# Antibody Fv design against a Sphingomonadaceae thermonuclease family protein

Target, a thermonuclease family protein from Sphingomonadaceae: MALLAVAGASLDPAIVAPFGPLASQPERVEANFTRCGRGRGFACVVDGDTVRLGGRRVRIVGIDAPEIVHPQCPGEAALGQRAADRLVVLLNRGPFDMTAHRFNRTDKYGRDLMLLTRGETSIGQSLIDEGLAHRYLGMKRGWC

Starting Fv, numbered sequentially along each chain: VH: QVQLQQSGAELVKPGASVKLSCKASGYIFTLSDMNWVRQRPEQGLEWIGWINARYNWIQYNEKFKGKATLTTDTSSSTAYMQLSRLTSEDSAVYFCARLGGNADSGYWGQGTLVTVSA VL: DIVMTQSPATLSVTPGDRVSLSCRASQSVGDDLHWYQQKSHESPRLLIKYADYLASGIPSRFSGSGSGSDFTLSINSVEPEDVGVYYCQNDLGTPYTFGAGTKLELK

Backbone model:
């Protein structure tokens, strides 16, 4: 179990957070986030694990949020909306850092894979602690 | 009242470089990406890349890497695109544009005609 | 890269006609799709953002619909000033891609 999870994590940069010599220089972000959509500004939240910063799409490493567009049940969609709204609040608390893997920095959908932190606090972990995201170990967990 | 004023037409020889400018007014220059788009004669629109002056972020369409170089001068609210090693295939109108769906999006410069002729 | 396919390539119309222009994406783009109008010798102008939201200052005869991979731009009563080329644009992510355009012309 633990060995398979570690092996899966080492093969998928969306699972393992960047650290030490394998991490990029942090990028400091200070912006006013909204939900994405009509009238959105430069910075917006797509869902509980994805944000946009202008032309950049950022996926939060190591978490999986409930689906909003293609949920498996109405409860998943509702929880996904709550996760996205909460992420807006968390990102608006002040400046935060984005850190990428030094290598393998994007996923197959072209999103930048980033660990988002404020000081020692992982923003993605805060969503997990609040029940608004799951730890991503290579497979999506259900929400229904 | 967003305005994007581009530099004038360029007539150049193959192998040369040109630097096009796009001066922005009517919004805060550093809050949004500036995009560049090419339109060759009788062809559609091709996205070249974007640059964000606040964060010094740049992304190029892979097709234009090595051809286009994007820079900004925040003090003059001006974006620049340098096109290198020009060939006749680079003859086109080049637009700067604010793409996307935010309140100040959808504004395009008037375009700069670049003609590469021997 | 997301390929945007527009049809028809050319549409000849009479003022007053109701017309529809099609845009198909090679993969789902959700509602991250915008429509532009480019009149002869002009820059593109944003018409519709996010598939169905009319941009500021655009006449209400223009409307958009669709989501995912199939999108439609409609003009419910074409006016002579609507002549031009209409482009759809992927805004899901980079590279941003445009369709080849639909040319709207008068008969």
């Amino acid at each position: 179990m633990a060995l398979l999870a570690v092996a899966g994590a080492s093969l998928d940069p969306a699972i393992v957070a960047p650290f030490g010599p394998l991490a990029s220089q942090p990028e400091r972000v200070e912006a006013n986030f909204t939900r994405c959509g009509r009238g959105r500004g430069f910075a917006c939240v797509v869902d509980g694990d994805t944000v946009r910063l202008g032309g950049r799409r950022v996926r939060i490493v190591g978490i999986d949020a409930p689906e909003i567009v293609h949920p498996q049940c109405p409860g998943e969609a509702a929880l996904g909306q709550r996760a996205a709204d909460r992420l807006v609040v968390l990102l608006n608390r002040g400046p935060f850092d984005m850190t990428a893997h030094r290598f393998n920095r994007t996923d197959k959908y072209g999103r930048d894979l980033m660990l988002l932190t404020r000081g020692e606090t992982s923003i993605g972990q805060s969503l997990i602690d609040e029940g608004l995201a799951h730890r991503y170990l290579g497979m999506k967990r259900g929400w229904c | 009242q967003v305005q994007l004023q581009q530099s004038g037409a360029e007539l150049v020889k193959p192998g040369a470089s040109v630097k096009l400018s796009c001066k922005a007014s009517g919004y805060i220059f550093t809050l949004s990406d500036m995009n560049w788009v090419r339109q060759r004669p009788e062809q559609g629109l091709e996205w070249i890349g974007w640059i964000n002056a606040r964060y010094n972020w740049i992304q190029y369409n892979e097709k234009f890497k090595g051809k286009a170089t994007l820079t900004t001068d925040t003090s003059s609210s001006t974006a620049y695109m340098q096109l290198s090693r020009l060939t006749s295939e680079d003859s086109a109108v080049y637009f700067c544009a604010r793409l996307g769906g935010n309140a100040d999006s959808g504004y395009w410069g008037q375009g700069t005609l670049v003609t590469v002729s021997a | 890269d997301i390929v945007m396919t527009q049809s028809p390539a050319t549409l000849s119309v009479t003022p007053g006609d109701r017309v529809s222009l099609s845009c198909r994406a090679s993969q789902s783009v959700g509602d991250d799709l915008h429509w532009y109008q480019q009149k002869s010798h002009e820059s593109p102008r944003l018409l519709i953002k996010y598939a169905d939201y009319l941009a500021s200052g655009i006449p209400s005869r223009f409307s958009g619909s669709g989501s995912g991979s199939d999108f439609t731009l409609s003009i419910n009563s074409v006016e002579p000033e609507d002549v031009g080329v209409y482009y759809c644009q992927n805004d899901l992510g980079t590279p941003y891609t445009f369709g080849a355009g639909t040319k709207l012309e008068l008969k």

All structures and effects described here come from computation, not from experiment.

## Light-chain CDR3

The first mutant carries light p.Gly93Arg, replacing a glycine that only grazes target Arg57. The change is predicted to boost binding and joins the parent sequence. The new arginine lies close to the like charge of Arg57, while heavy Asp33 loses its packing on target Gly54 and light Leu92 its backbone hydrogen bond to Arg57. These contacts do not explain the gain.

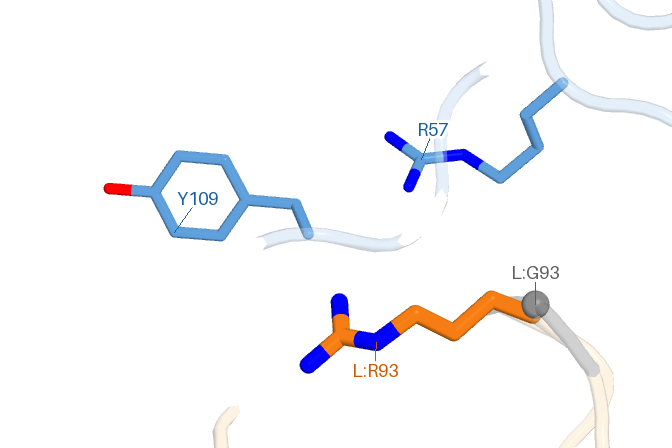
Light p.Gly93Arg is shown near target Arg57 and Tyr109, with the old residue gray, the new one orange and the target blue. Each close-up shows one of several predicted models, with close polar atoms joined by dashes; some don't hold up in repeat predictions, and the text doesn't count them.

## Heavy-chain CDR loops

Heavy p.Asp33Tyr replaces a CDR1 aspartate that hydrogen-bonds to the backbone of target Gly55. Predicted affinity falls sharply, and the parent sequence stays. No reliable complex emerges; a ring may be too bulky so near the target's backbone.

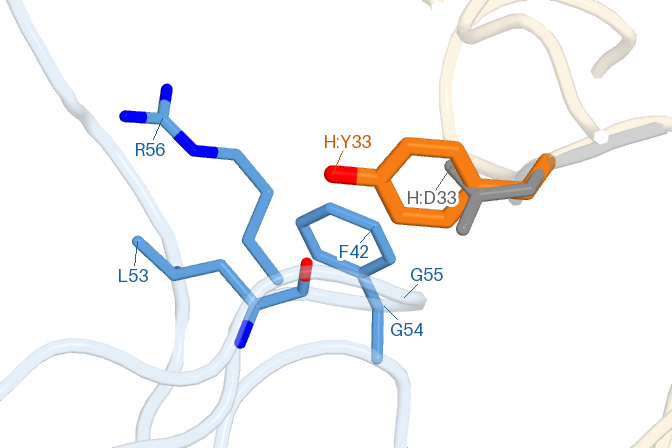
Heavy p.Asp33Tyr is overlaid on the parent pose beside target Phe42 and Leu53 to Arg56.

In CDR2, heavy p.Tyr55His alters a residue that rests on target Val29 and Phe42 and hydrogen-bonds to the backbone of Glu30. It is computed to be highly unfavorable and is dropped. The binding mode becomes uncertain, perhaps because the smaller, more polar histidine cannot both cover the hydrophobic pair and reach the backbone.

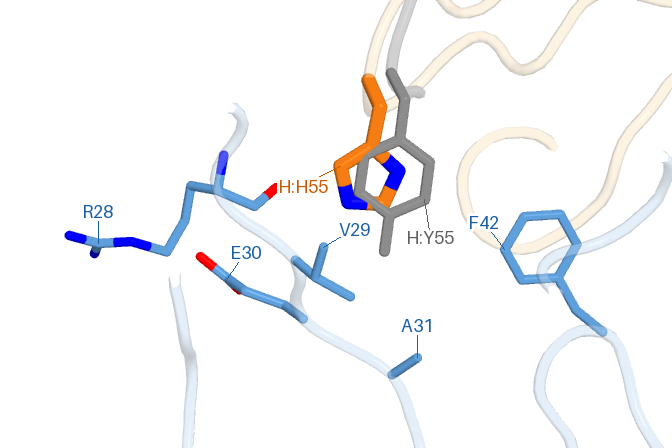
Heavy p.Tyr55His is shown with target Arg28 to Ala31 and Phe42.

Heavy p.Arg54Tyr + p.Trp57Tyr changes two more CDR2 residues. Arg54 hydrogen-bonds to the backbone of target Glu30, while Trp57 hydrogen-bonds to target Glu27 and lies against Val29, Phe42, Leu53, Arg56 and Met98. The pair is predicted to weaken binding greatly and is not kept. No dependable pose results. Losing the broad indole is a plausible cause, though this mutant alone cannot separate the changes.

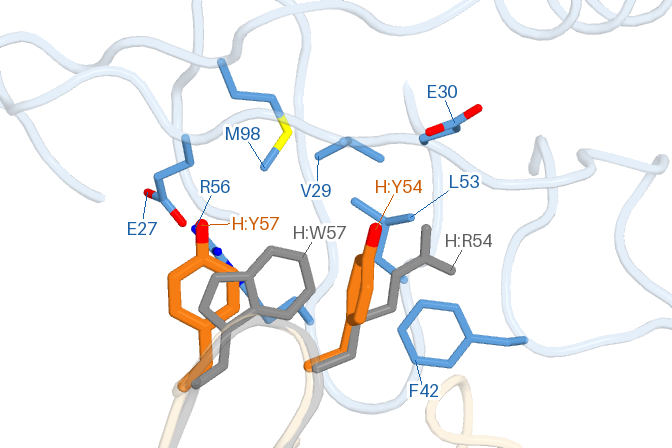
Heavy p.Arg54Tyr + p.Trp57Tyr is overlaid on the parent pose among target residues including Glu27, Glu30 and Phe42.

Heavy p.Leu31Glu + p.Ala103Glu involves a CDR1 leucine that brushes target Phe42 and a CDR3 alanine with no stable target contact. Predicted affinity rises, and both changes enter the parent sequence. Glu31 still only brushes Phe42, and Glu103 finds no steady partner. Added negative charge may suit this arginine-rich surface at a distance, but neither change can be credited separately.

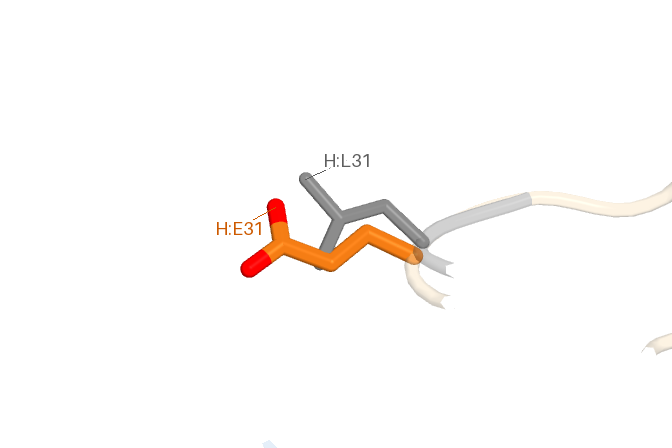
Heavy p.Leu31Glu is shown with no target residue near enough to draw.

Heavy p.Asp33Phe + p.Trp50Met removes the aspartate's hydrogen bond to target Gly55 and the CDR2 tryptophan that lies against target Gly55 and Arg56. This mutant is predicted to diminish binding severely, so it is set aside. It cannot be placed with confidence. A ring at position 33 may again be at fault, and the share owed to Met50 is unknown.

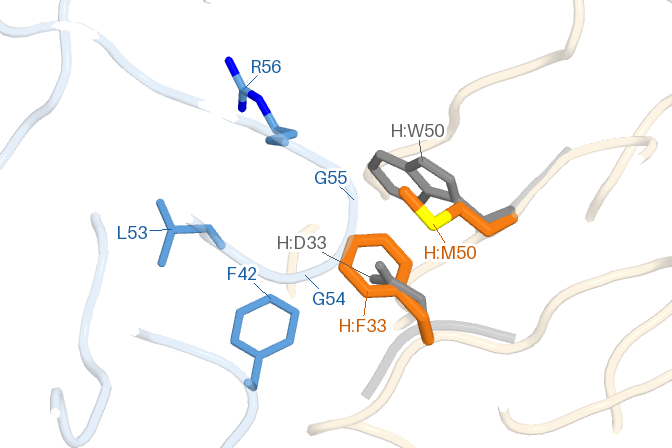
Heavy p.Asp33Phe + p.Trp50Met is overlaid on the parent pose beside target Phe42 and Leu53 to Arg56.

Heavy p.Asn52Asp alters a CDR2 residue in only marginal contact with target Phe42. Predicted affinity drops steeply, and asparagine stays. There is no trustworthy pose to inspect, and so faint a contact hardly accounts for the loss. The neutral amide may help shape the loop.

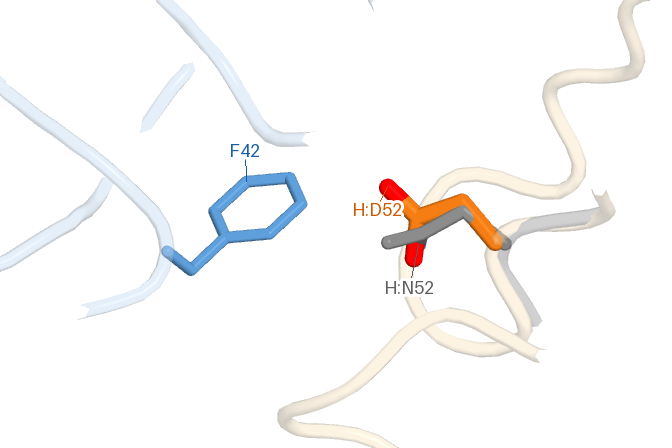
Heavy p.Asn52Asp is overlaid on the parent pose next to target Phe42.

Heavy p.Trp57Tyr + p.Asn102Ser combines the exchange of the widely contacting tryptophan with a change to a CDR3 asparagine that skims target Arg40, Gly41 and Phe42. The combination is computed to be strongly unfavorable and is discarded. The pose is again unresolved. Suspicion falls on Tyr57, although Ser102 is not tested alone.

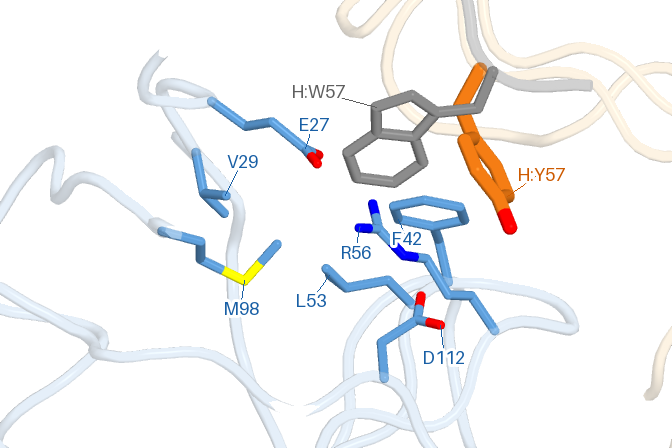
Heavy p.Trp57Tyr is shown among target residues including Glu27, Val29, Phe42 and Arg56.

Heavy p.Arg54Tyr now appears by itself, replacing an arginine that forms a salt bridge with target Glu30 in the current parent sequence. Predicted affinity is essentially unchanged, and the arginine is retained. Tyrosine hydrogen-bonds to Glu30 instead; light Asp32 gains a salt bridge to target Arg52, and heavy Trp57 loses contact with target Val29. Positive charge thus seems optional here, which points to Tyr57 as the main problem in the earlier pairing.

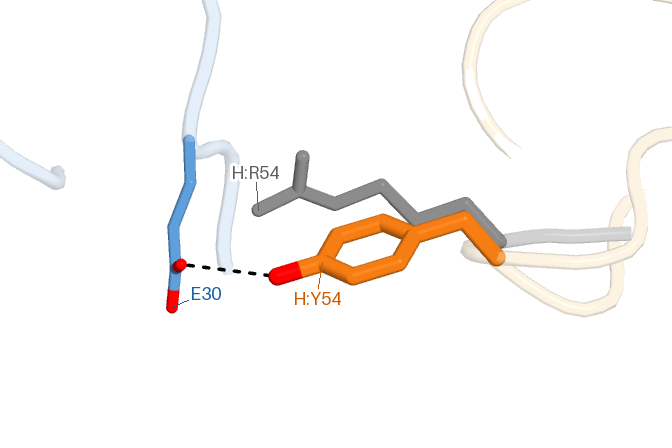
Heavy p.Arg54Tyr is shown with target Glu30.

## Light-chain CDR3 and the target's arginines

Light p.Asp91Ile + p.Arg93Glu changes two CDR3 residues. Asp91 forms salt bridges with target Arg40 and Arg52, and its backbone hydrogen-bonds to Arg52; Arg93 now lies against target Arg57. The mutant is predicted to weaken binding and is not adopted. Glu93 makes a salt bridge with Arg57, and heavy Asn102 gains a backbone hydrogen bond with target Arg40. However, Ile91 scarcely reaches either of its arginines, and light Tyr50 loses its packing on target Gly37 and its hydrogen bond to Arg40. The new salt bridge probably cannot repay the two that are lost.

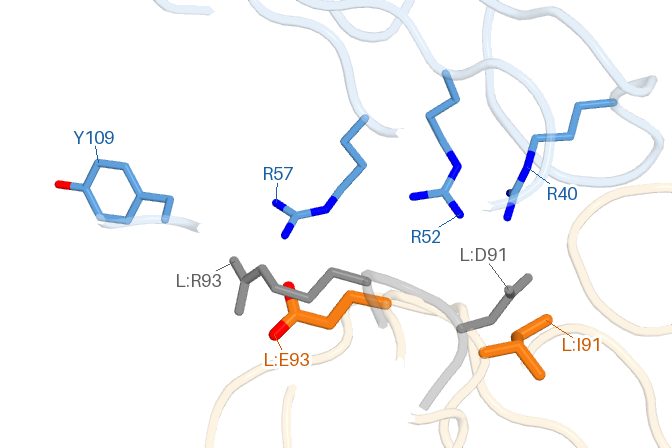
Light p.Asp91Ile + p.Arg93Glu is shown with target Arg40, Arg52, Arg57 and Tyr109.

## Heavy-chain CDR2 around target Phe42

Heavy p.Asn52Met puts a longer, nonpolar side chain where asparagine just grazes target Phe42. It is predicted to diminish binding greatly and is left out. Met52 does pack on Phe42, as does heavy Asp33, but heavy Tyr55 loses that contact and Asp33 loses its hydrogen bond to target Gly55. Together with the aspartate result, this suggests that a small, neutral polar residue keeps its neighbors in position.

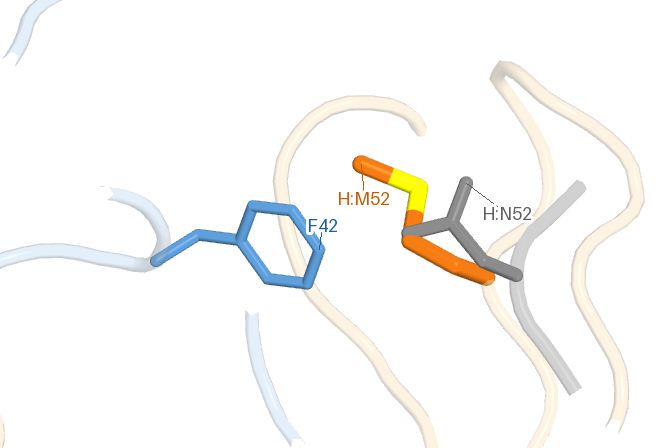
Heavy p.Asn52Met is shown beside target Phe42.

Heavy p.Arg54Asn + p.Tyr55Asn shortens both residues that bond to target Glu30, including the ring covering target Val29 and Phe42. Predicted affinity falls far below that of the parent sequence, which stands. No convincing pose is found. The histidine result suggests that losing Tyr55 could suffice, though Asn54 may contribute.

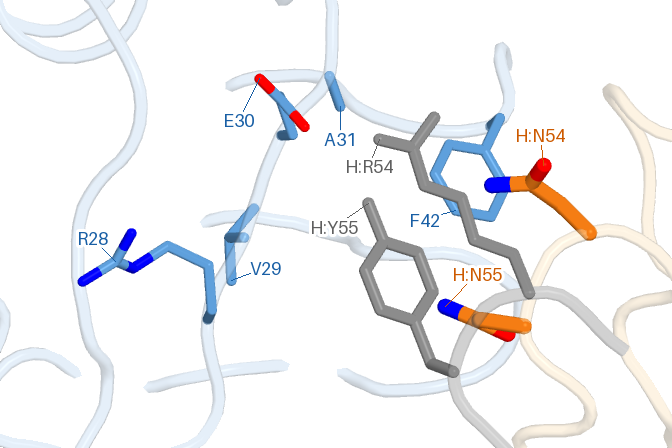
Heavy p.Arg54Asn + p.Tyr55Asn is shown with target Arg28 to Ala31 and Phe42.

## Light-chain CDR1 and CDR3

Light p.Asp32Ala + p.Tyr96Ala removes a CDR1 salt bridge to target Arg40 and a CDR3 hydrogen bond to target Arg52. The changes are computed to be very unfavorable, and neither is kept. The complex no longer has a well-defined pose, probably because alanine offers the arginines no polar partner. The individual costs are unknown.

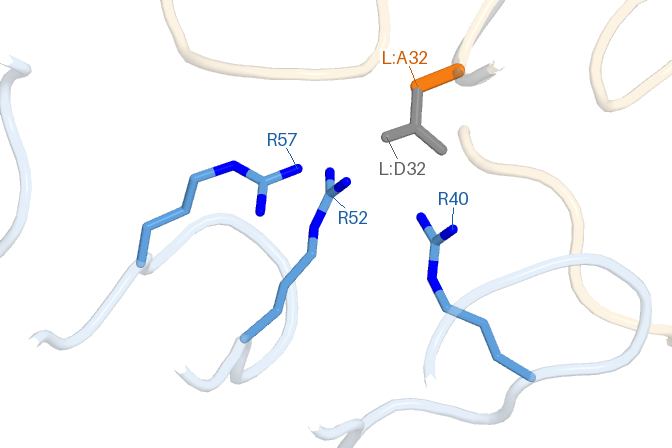
Light p.Asp32Ala is overlaid on the parent pose near target Arg40, Arg52 and Arg57.

## Heavy Trp57 and the target's strands

Heavy p.Trp57Tyr + light p.Arg93Tyr replaces the indole spanning target Val29, Phe42, Leu53, Arg56 and Met98, along with the arginine resting on target Arg57. It is predicted to weaken binding markedly and is not carried forward. Like every mutant containing Tyr57, it lacks a reliable pose, so little can be learned about Tyr93.

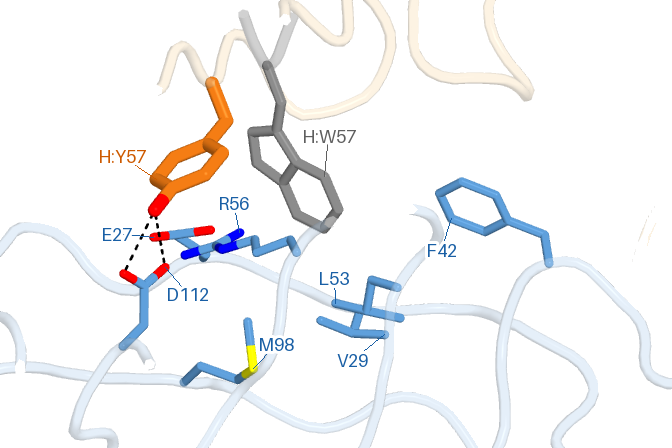
Heavy p.Trp57Tyr is shown with target residues including Glu27, Phe42, Leu53 and Met98.

Heavy p.Trp57Glu exchanges the same indole, which also hydrogen-bonds to target Glu27, for an acid. Predicted affinity plunges, and tryptophan remains. No credible pose survives. Glutamate probably covers the largely hydrophobic patch poorly and may repel Glu27.

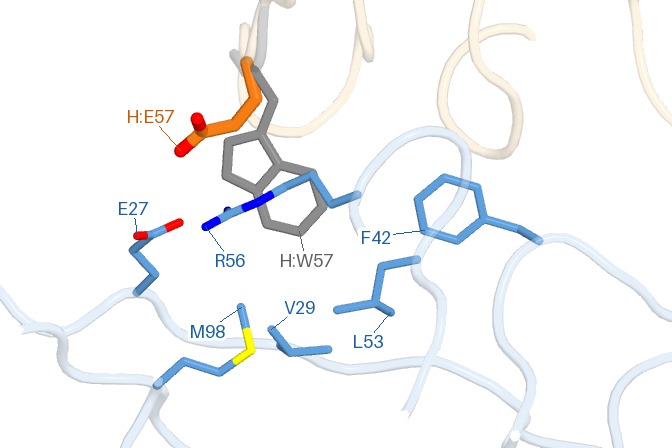
Heavy p.Trp57Glu is overlaid on the parent pose among target residues including Glu27, Phe42 and Arg56.

## What the target favors

The best design carries light p.Gly93Arg and heavy p.Leu31Glu + p.Ala103Glu. It is predicted to bind far more strongly than the starting Fv, with moderate confidence in the modelled interface.

Its sequence: VH: QVQLQQSGAELVKPGASVKLSCKASGYIFTESDMNWVRQRPEQGLEWIGWINARYNWIQYNEKFKGKATLTTDTSSSTAYMQLSRLTSEDSAVYFCARLGGNEDSGYWGQGTLVTVSA VL: DIVMTQSPATLSVTPGDRVSLSCRASQSVGDDLHWYQQKSHESPRLLIKYADYLASGIPSRFSGSGSGSDFTLSINSVEPEDVGVYYCQNDLRTPYTFGAGTKLELK

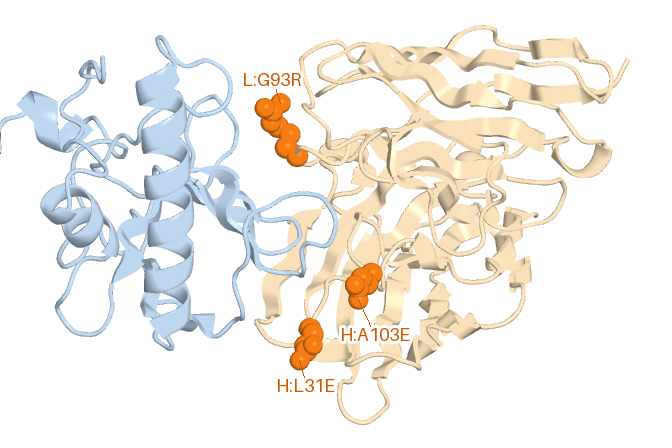
The final complex shows the target in pale blue, the Fv in pale orange and the changed side chains as orange spheres.

On the heavy chain, the predictions favor large aromatics over the target's hydrophobic patch: Trp57 across target Val29, Phe42, Leu53 and Met98, and Tyr55 between Phe42 and the Glu30 backbone. They also favor keeping heavy Asp33 and Asn52. Heavy Trp50 covers target Gly55 and Arg56 but is never changed alone. Heavy position 54 accepts either arginine or tyrosine as a partner for target Glu30.

On the light chain, they favor acids and tyrosines facing the target's arginines. Asp91 pairs with target Arg40 and Arg52, Asp32 with Arg40, and Tyr96 with Arg52, although the evidence comes from double mutants. Light Tyr50, Asp52 and Tyr53 engage target Arg38 and its loop but are untested. Arginine is preferred to glycine at light 93 despite the neighboring target Arg57, and the glutamates at heavy 31 and 103 are favored as a pair.

The predictions argue against smaller side chains at heavy 55 or 57, rings at heavy 33, aspartate or methionine at heavy 52, and stripping away the polar partners of target Arg40 and Arg52.